Student: The target is a galectin from Conger: MSDAEVKNIPFNASKQLTINGVPDDSFTINVGKSKDIIGLKYEVRFGKANEQSVIIMSCIKDGVVLHTQTETSFPFQKSRSFEVSISFGKDNFQIKINSHVMYFSNSLDAQDYDYIWSHGKVSIEGISIN

The starting nanobody is: EVQLAESGGGLVEPGGSLRLSCAASGRSIRKLLMGWGRQAPGKQRELVATIIADGSANYVDSVKGRFTISRDNAKNTVYLQMNSLKPEDTAVYYCNADNLLSDDPDDNSWGQGTQVTVSS

Predicted structure:
Amino acid sequence: MSDAEVKNIPFNASKQLTINGVPDDSFTINVGKSKDIIGLKYEVRFGKANEQSVIIMSCIKDGVVLHTQTETSFPFQKSRSFEVSISFGKDNFQIKINSHVMYFSNSLDAQDYDYIWSHGKVSIEGISIN
Amino acid sequence: EVQLAESGGGLVEPGGSLRLSCAASGRSIRKLLMGWGRQAPGKQRELVATIIADGSANYVDSVKGRFTISRDNAKNTVYLQMNSLKPEDTAVYYCNADNLLSDDPDDNSWGQGTQVTVSS
């Protein structure tokens, strides 16, 4: 298990956030302004025995979940490297994993996100904002 | 830390209705994402309905319009109203409590389940 964190490097609508890693089990990627203001909490949940694996996306502000979205299309595999590309506009985040694309509402009125972190059973190999 | 106890399952004819209850203890459900999942024999457990603190609910397509999830935070209880039941709804139904505010993706709990059987 490892945590990764990027602070004070702005991720704005003209840029793309790219995260490379290898998961051993469930983990999160968080795009926010702080631990309490999260525009996208992207939660990869590997199901336990006989449990469906899902992606849960959440928007959180000051201890309140503003909305959530669950995706049952699951493009991750344990021990297999991934590349997640995240961009956003006024209305949506776009999250791309290989050829798989997801959308999640951008409910915070933020012009940039400058606090990005991951947590869980994942080995993060790289984080870039271009 | 949250314990979940489901009740209300049973045998019902196609087209019938059942109301499931999930009593939570050990912790308030007020800030949790609450939900119901189901597991048919030989299948994976699938989430069918969820509800956040403000009462906003989401459903999978196969139950939309027939099932209604609700919560009563004062009673620390979640309900699933199941109408127009079909044989393919036969499964063990499990209550779920999920702490989306936690950094830990494993900070969620499932109950022991209640059997729903829809047969002619």

Tutor: Every structure and effect we discuss is a computer prediction, not a measurement.

Student: The first mutant is N58Q+D98N. The binder's N58 grazes target T68, while D98 forms a salt bridge with target R45 but sits near the target's acidic E43.

Tutor: Predicted affinity rises, making this the baseline. Q58 hydrogen-bonds to the target backbone at T68 and T70, and N98 to target R45. Longer reach or relief of charge repulsion could each contribute.

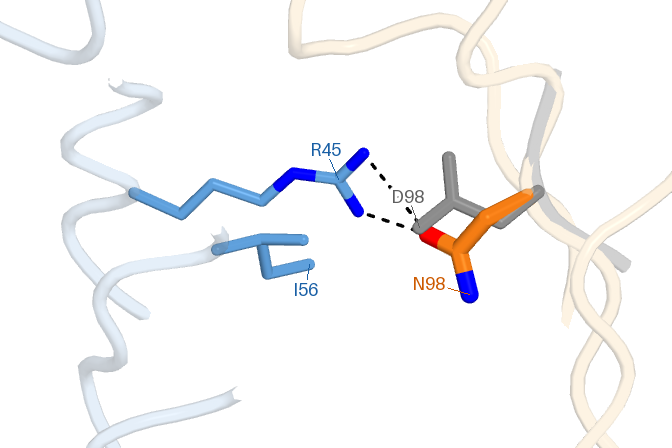
D98N near target R45 and I56, with the old side chain gray, the new one orange and target residues blue. Each close-up shows one of several predicted models, with close polar atoms joined by dashes; the text goes by what most predictions agree on, which may be fewer bonds.

Student: What about L100F? In CDR3, L100 rests against target I56 and V65, and its backbone bonds to target K41.

Tutor: It ranks far lower. Phenylalanine keeps those contacts and adds target S58 and T68, but binder L101 and P105 both lose contacts. The bulky ring probably displaces the loop.

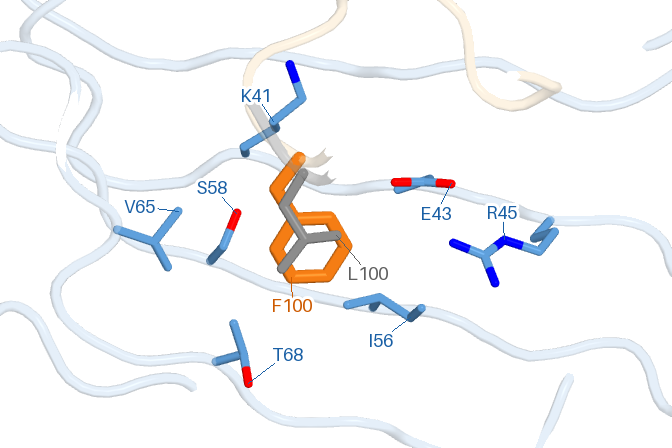
L100F among target K41, I56, S58, V65 and T68.

Student: And D103E+P105R? D103 touches target W117 and H119. P105 lies on target S26, F27 and T28, with a backbone bond to target R45.

Tutor: Predicted affinity falls sharply. E103 makes only a backbone bond to H119, and R105 merely brushes target R45. Losing proline's snug fit may be responsible, though either mutation could hurt.

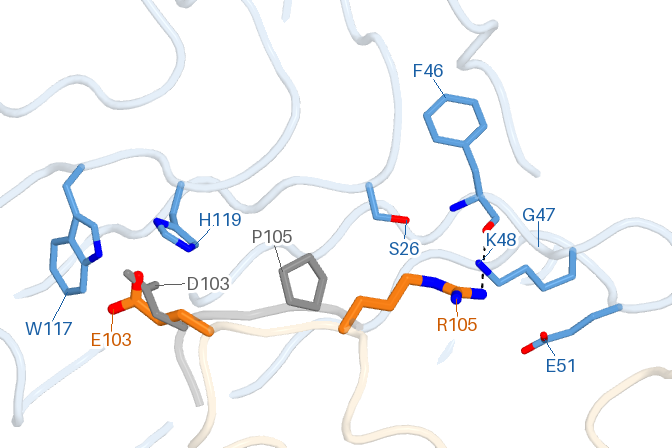
D103E+P105R with target S26, K48, E51, W117 and H119.

Student: Further along CDR3, N108 hardly reaches target R45. What does N108Y do?

Tutor: This mutant ranks higher and becomes the baseline. Tyrosine lies against target R45 and E51 and hydrogen-bonds to E51. That apparently outweighs losing some P105 contacts and the salt bridge between the binder's own R45 and target E51.

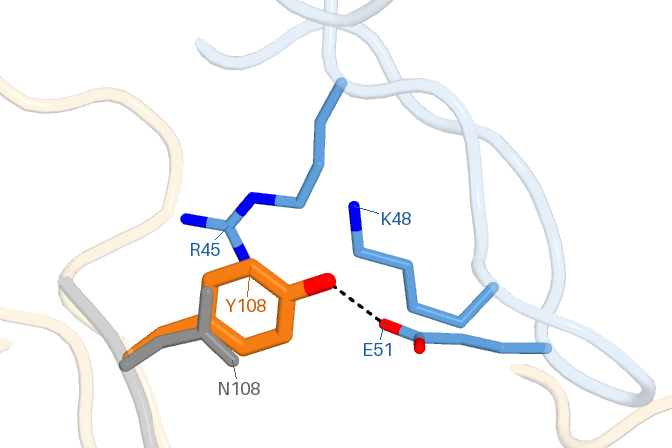
N108Y beside target R45, K48 and E51.

Student: How does D103P+P105R fare? Here D103 leans on target H119, and P105 on target S26, F27 and E43.

Tutor: It ranks much lower. P103 contacts target K35, W117 and H119, but R105 abandons proline's patch, and binder Y108 loses target E51. Arginine may be too long and flexible to seat the loop.

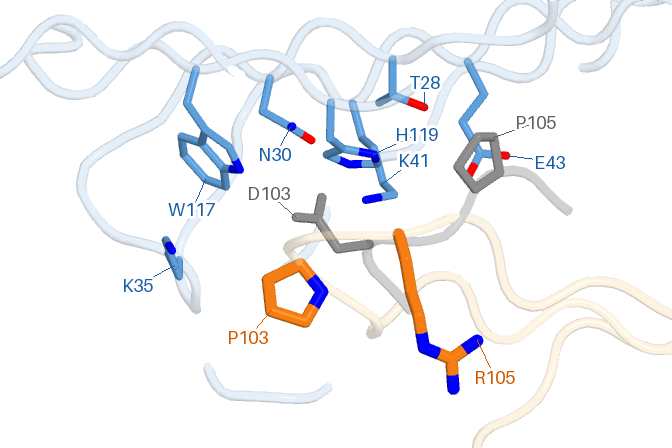
D103P+P105R near target K35, E43, W117 and H119.

Student: And D103P alone, changing just the residue against target H119?

Tutor: The ranking is essentially unchanged, so the baseline keeps D103. Proline settles against target W117 and H119. This points to P105R as the damaging half of the previous pair.

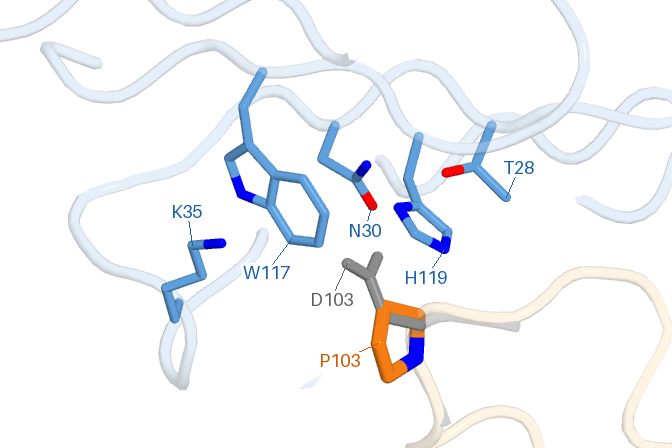
D103P with target K35, W117 and H119.

Student: What happens with L33M+A53G? L33 in CDR1 skims target T68, and A53 in CDR2 has no lasting target contact.

Tutor: Predicted affinity rises, and both mutations join the baseline. M33 packs against T68, and binder I52 gains contact with target V65, while G53 still has no stable partner. Methionine may fit better, or glycine may let CDR2 settle.

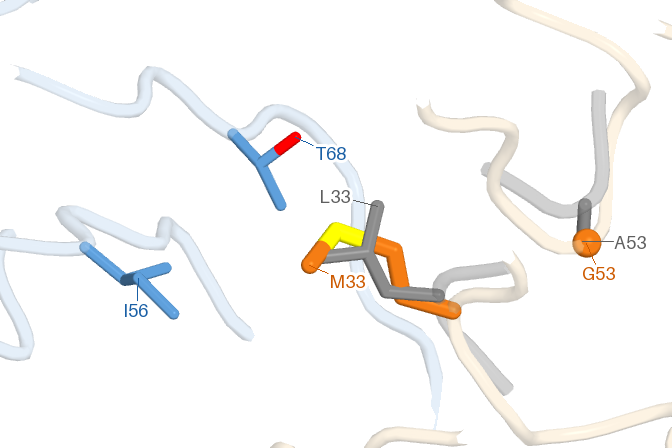
L33M+A53G with target I56 and T68.

Student: D103 now has a salt bridge to target K35, a hydrogen bond to W117 and packing against H119. Does D103N matter?

Tutor: It ranks about level, and the baseline stays. Asparagine gives up the salt bridge but hydrogen-bonds to both W117 and H119, so the charge seems dispensable.

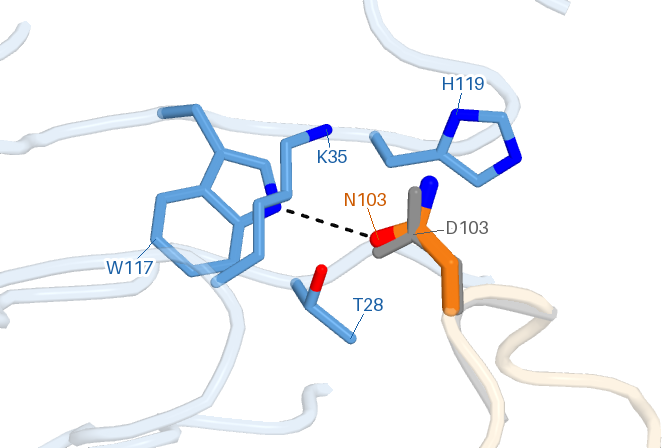
D103N near target T28, K35, W117 and H119.

Student: Next is M33Y+Q58R. Both old residues meet target T68, M33 by packing and Q58 by bonding to its backbone.

Tutor: There is a large fall in predicted affinity. Both T68 contacts survive, and Y33 adds a hydrogen bond to target T70, so the contacts don't explain the loss.

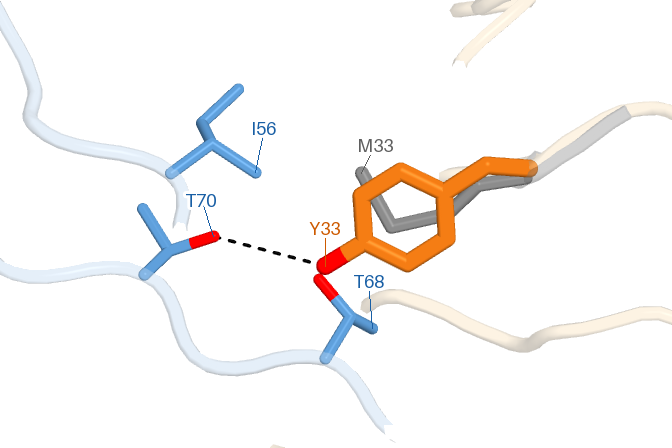
M33Y beside target I56, T68 and T70.

Student: What of S102T+D103S? The backbone of S102 bonds to target K41, and D103 meets target K35, W117 and H119.

Tutor: Predicted affinity holds roughly steady, and neither mutation is kept. T102 retains the K41 bond. S103 loses K35, keeps W117 and H119, and adds a backbone bond to target T28. Small polar residues appear adequate here.

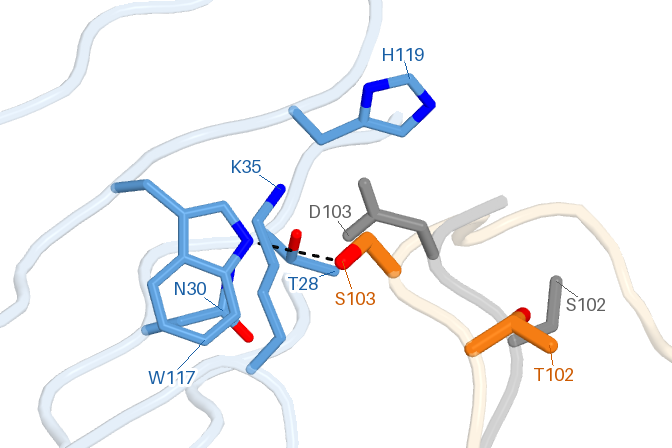
S102T+D103S with target T28, K35, W117 and H119.

Student: And L101N+P105H? L101 covers target I60, G63 and V65, while P105 sits on target S26, F27 and E43.

Tutor: That ranks lower. N101 retains only G63. H105 lies on target S26, F27 and T28 and bonds to the H119 backbone, but binder D103 loses target K35 and W117. Lost hydrophobic packing or a shifted loop could be the cause.

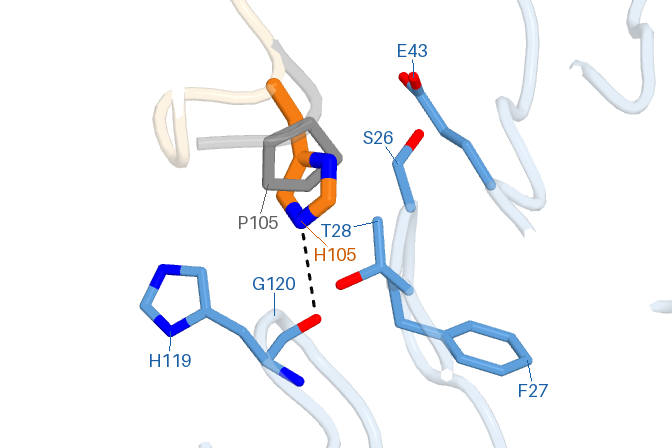
P105H among target S26, F27, T28, E43 and H119.

Student: How about I52R+L100V? I52 touches target V65 and T68, and L100 touches target V65 and K41.

Tutor: Predicted affinity falls steeply. R52 trades V65 for target H67, V100 keeps leucine's contacts, and binder D103 again loses its polar partners. A charge may suit the surface by V65 poorly, or valine may fill its space less well.

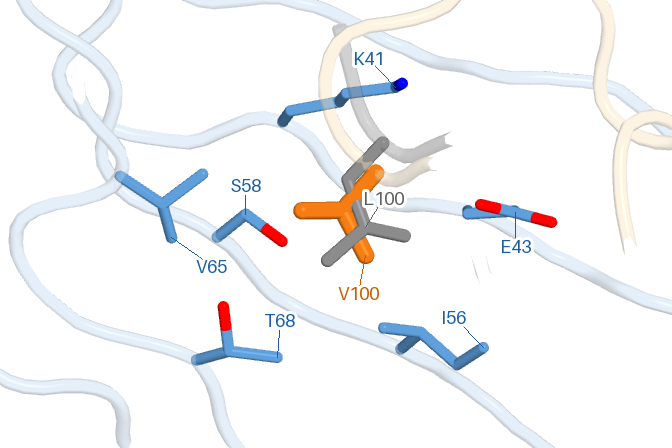
L100V near target K41, I56, V65 and T68.

Student: Consider L100Q+Y108F. L100 has those same partners, and Y108 lies on target R45 and E51, hydrogen-bonding to the latter.

Tutor: The mutant ranks far below the baseline. Q100 adds hydrogen bonds to target S58 and T68, but F108 loses E51, and binder N98 lets go of target R45. The missing hydroxyl and a polar group beside V65 are both plausible costs.

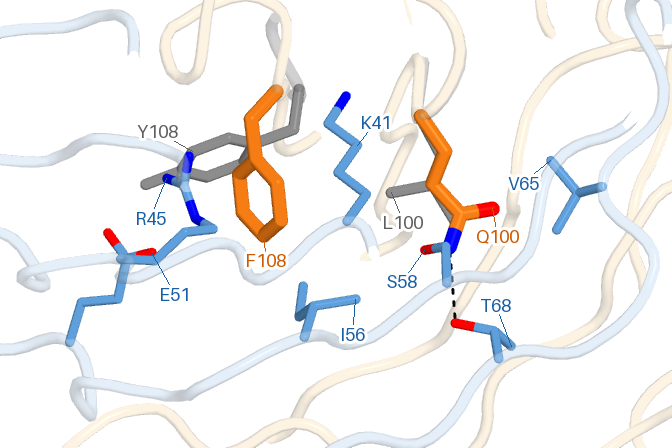
L100Q+Y108F with target R45, E51, S58, V65 and T68.

Student: What does M33H+P105H give? M33 rests on target T68, and P105 on target S26, F27 and E43.

Tutor: A much lower rank. The histidines keep those partners, and H105 adds target T28 and H119. Yet binder D103 loses target K35 and W117, as in the other P105H mutant. The ring may crowd the loop, though M33H could share the blame.

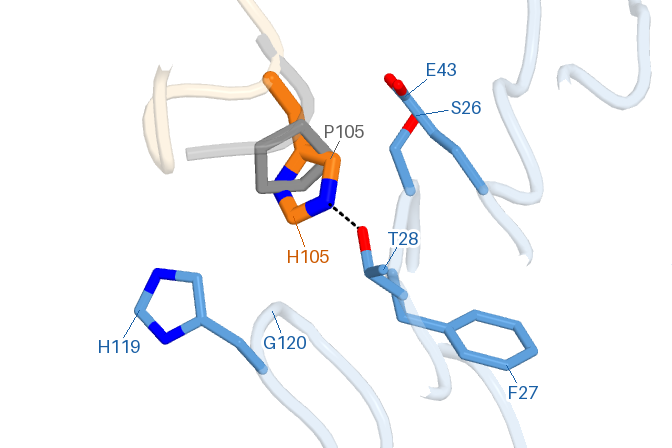
P105H beside target S26, F27, T28, E43 and H119.

Student: And I52T+Y108Q, where I52 meets target V65 and T68, and Y108 meets target R45 and E51?

Tutor: Predicted affinity falls a long way. T52 loses V65, and Q108 hydrogen-bonds to target R45 and E51 without tyrosine's packing. Reduced surface contact at either position is a likely reason.

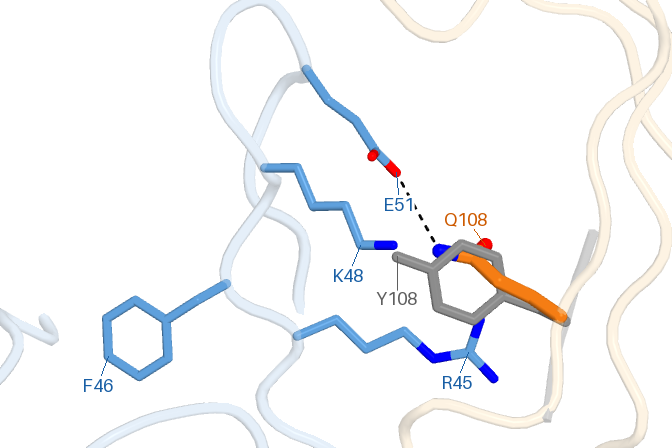
Y108Q near target R45, F46, K48 and E51.

Student: What about N98D+Y108H? N98 hydrogen-bonds to target R45, which Y108 also touches along with target E51.

Tutor: It ranks lower. D98 regains its salt bridge to target R45, and binder R45 regains its own to target E51, but H108 loses E51. The bridges seemingly cannot offset the smaller ring, the returning acid, or both.

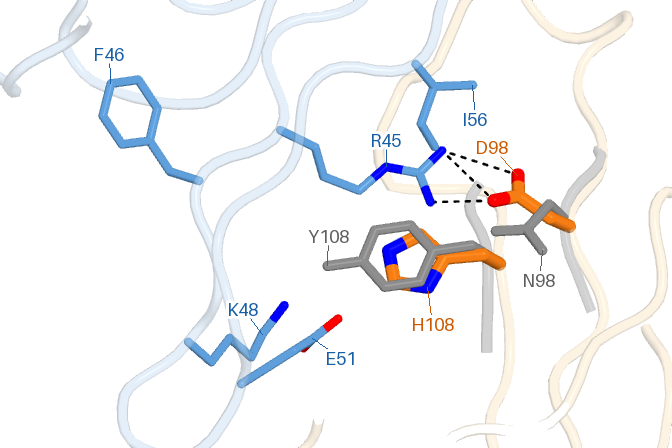
N98D+Y108H with target R45, K48, E51 and I56.

Student: Which design is best overall?

Tutor: The baseline carrying L33M+A53G+N58Q+D98N+N108Y, which ranks far higher than the start and has a confidently predicted interface: EVQLAESGGGLVEPGGSLRLSCAASGRSIRKLMMGWGRQAPGKQRELVATIIGDGSAQYVDSVKGRFTISRDNAKNTVYLQMNSLKPEDTAVYYCNANNLLSDDPDDYSWGQGTQVTVSS

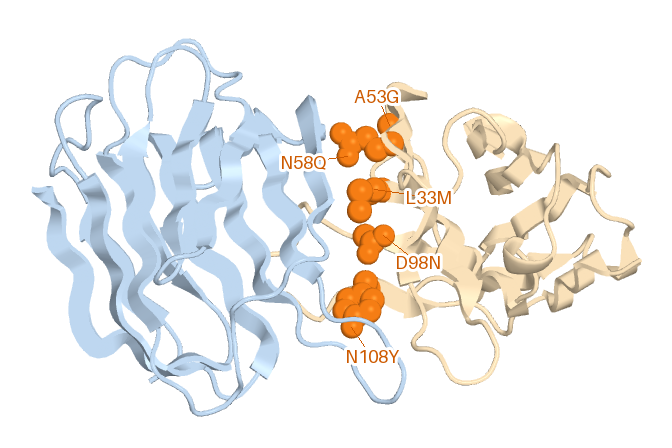
The final complex, with the target pale blue, the binder pale orange and the mutated side chains as orange spheres.

Student: So what does this target want from a binder?

Tutor: The predictions favor an interface built largely on CDR3: leucines at 100 and 101 against the hydrophobic surface around target V65, proline at 105 on target S26 and F27, and tyrosine at 108 offering a ring and a hydroxyl to target R45 and E51. Binder D106 pairs with target K48, while framework Q44, R45 and W110 hold the target's N50 to Q52 loop.

They also favor M33, I52 and Q58 around target T68, along with G53 and a neutral N98, although that evidence comes from paired mutations. Binder position 103 tolerates proline, asparagine or, alongside T102, serine.

They disfavor phenylalanine at 100 and arginine at 105. Less certainly, they disfavor histidine at 105, rings at 33, and polar replacements at 52, 100 and 101. Extra hydrogen bonds alone do not ensure higher predicted affinity, so the better prospects are those that preserve the loop's packing.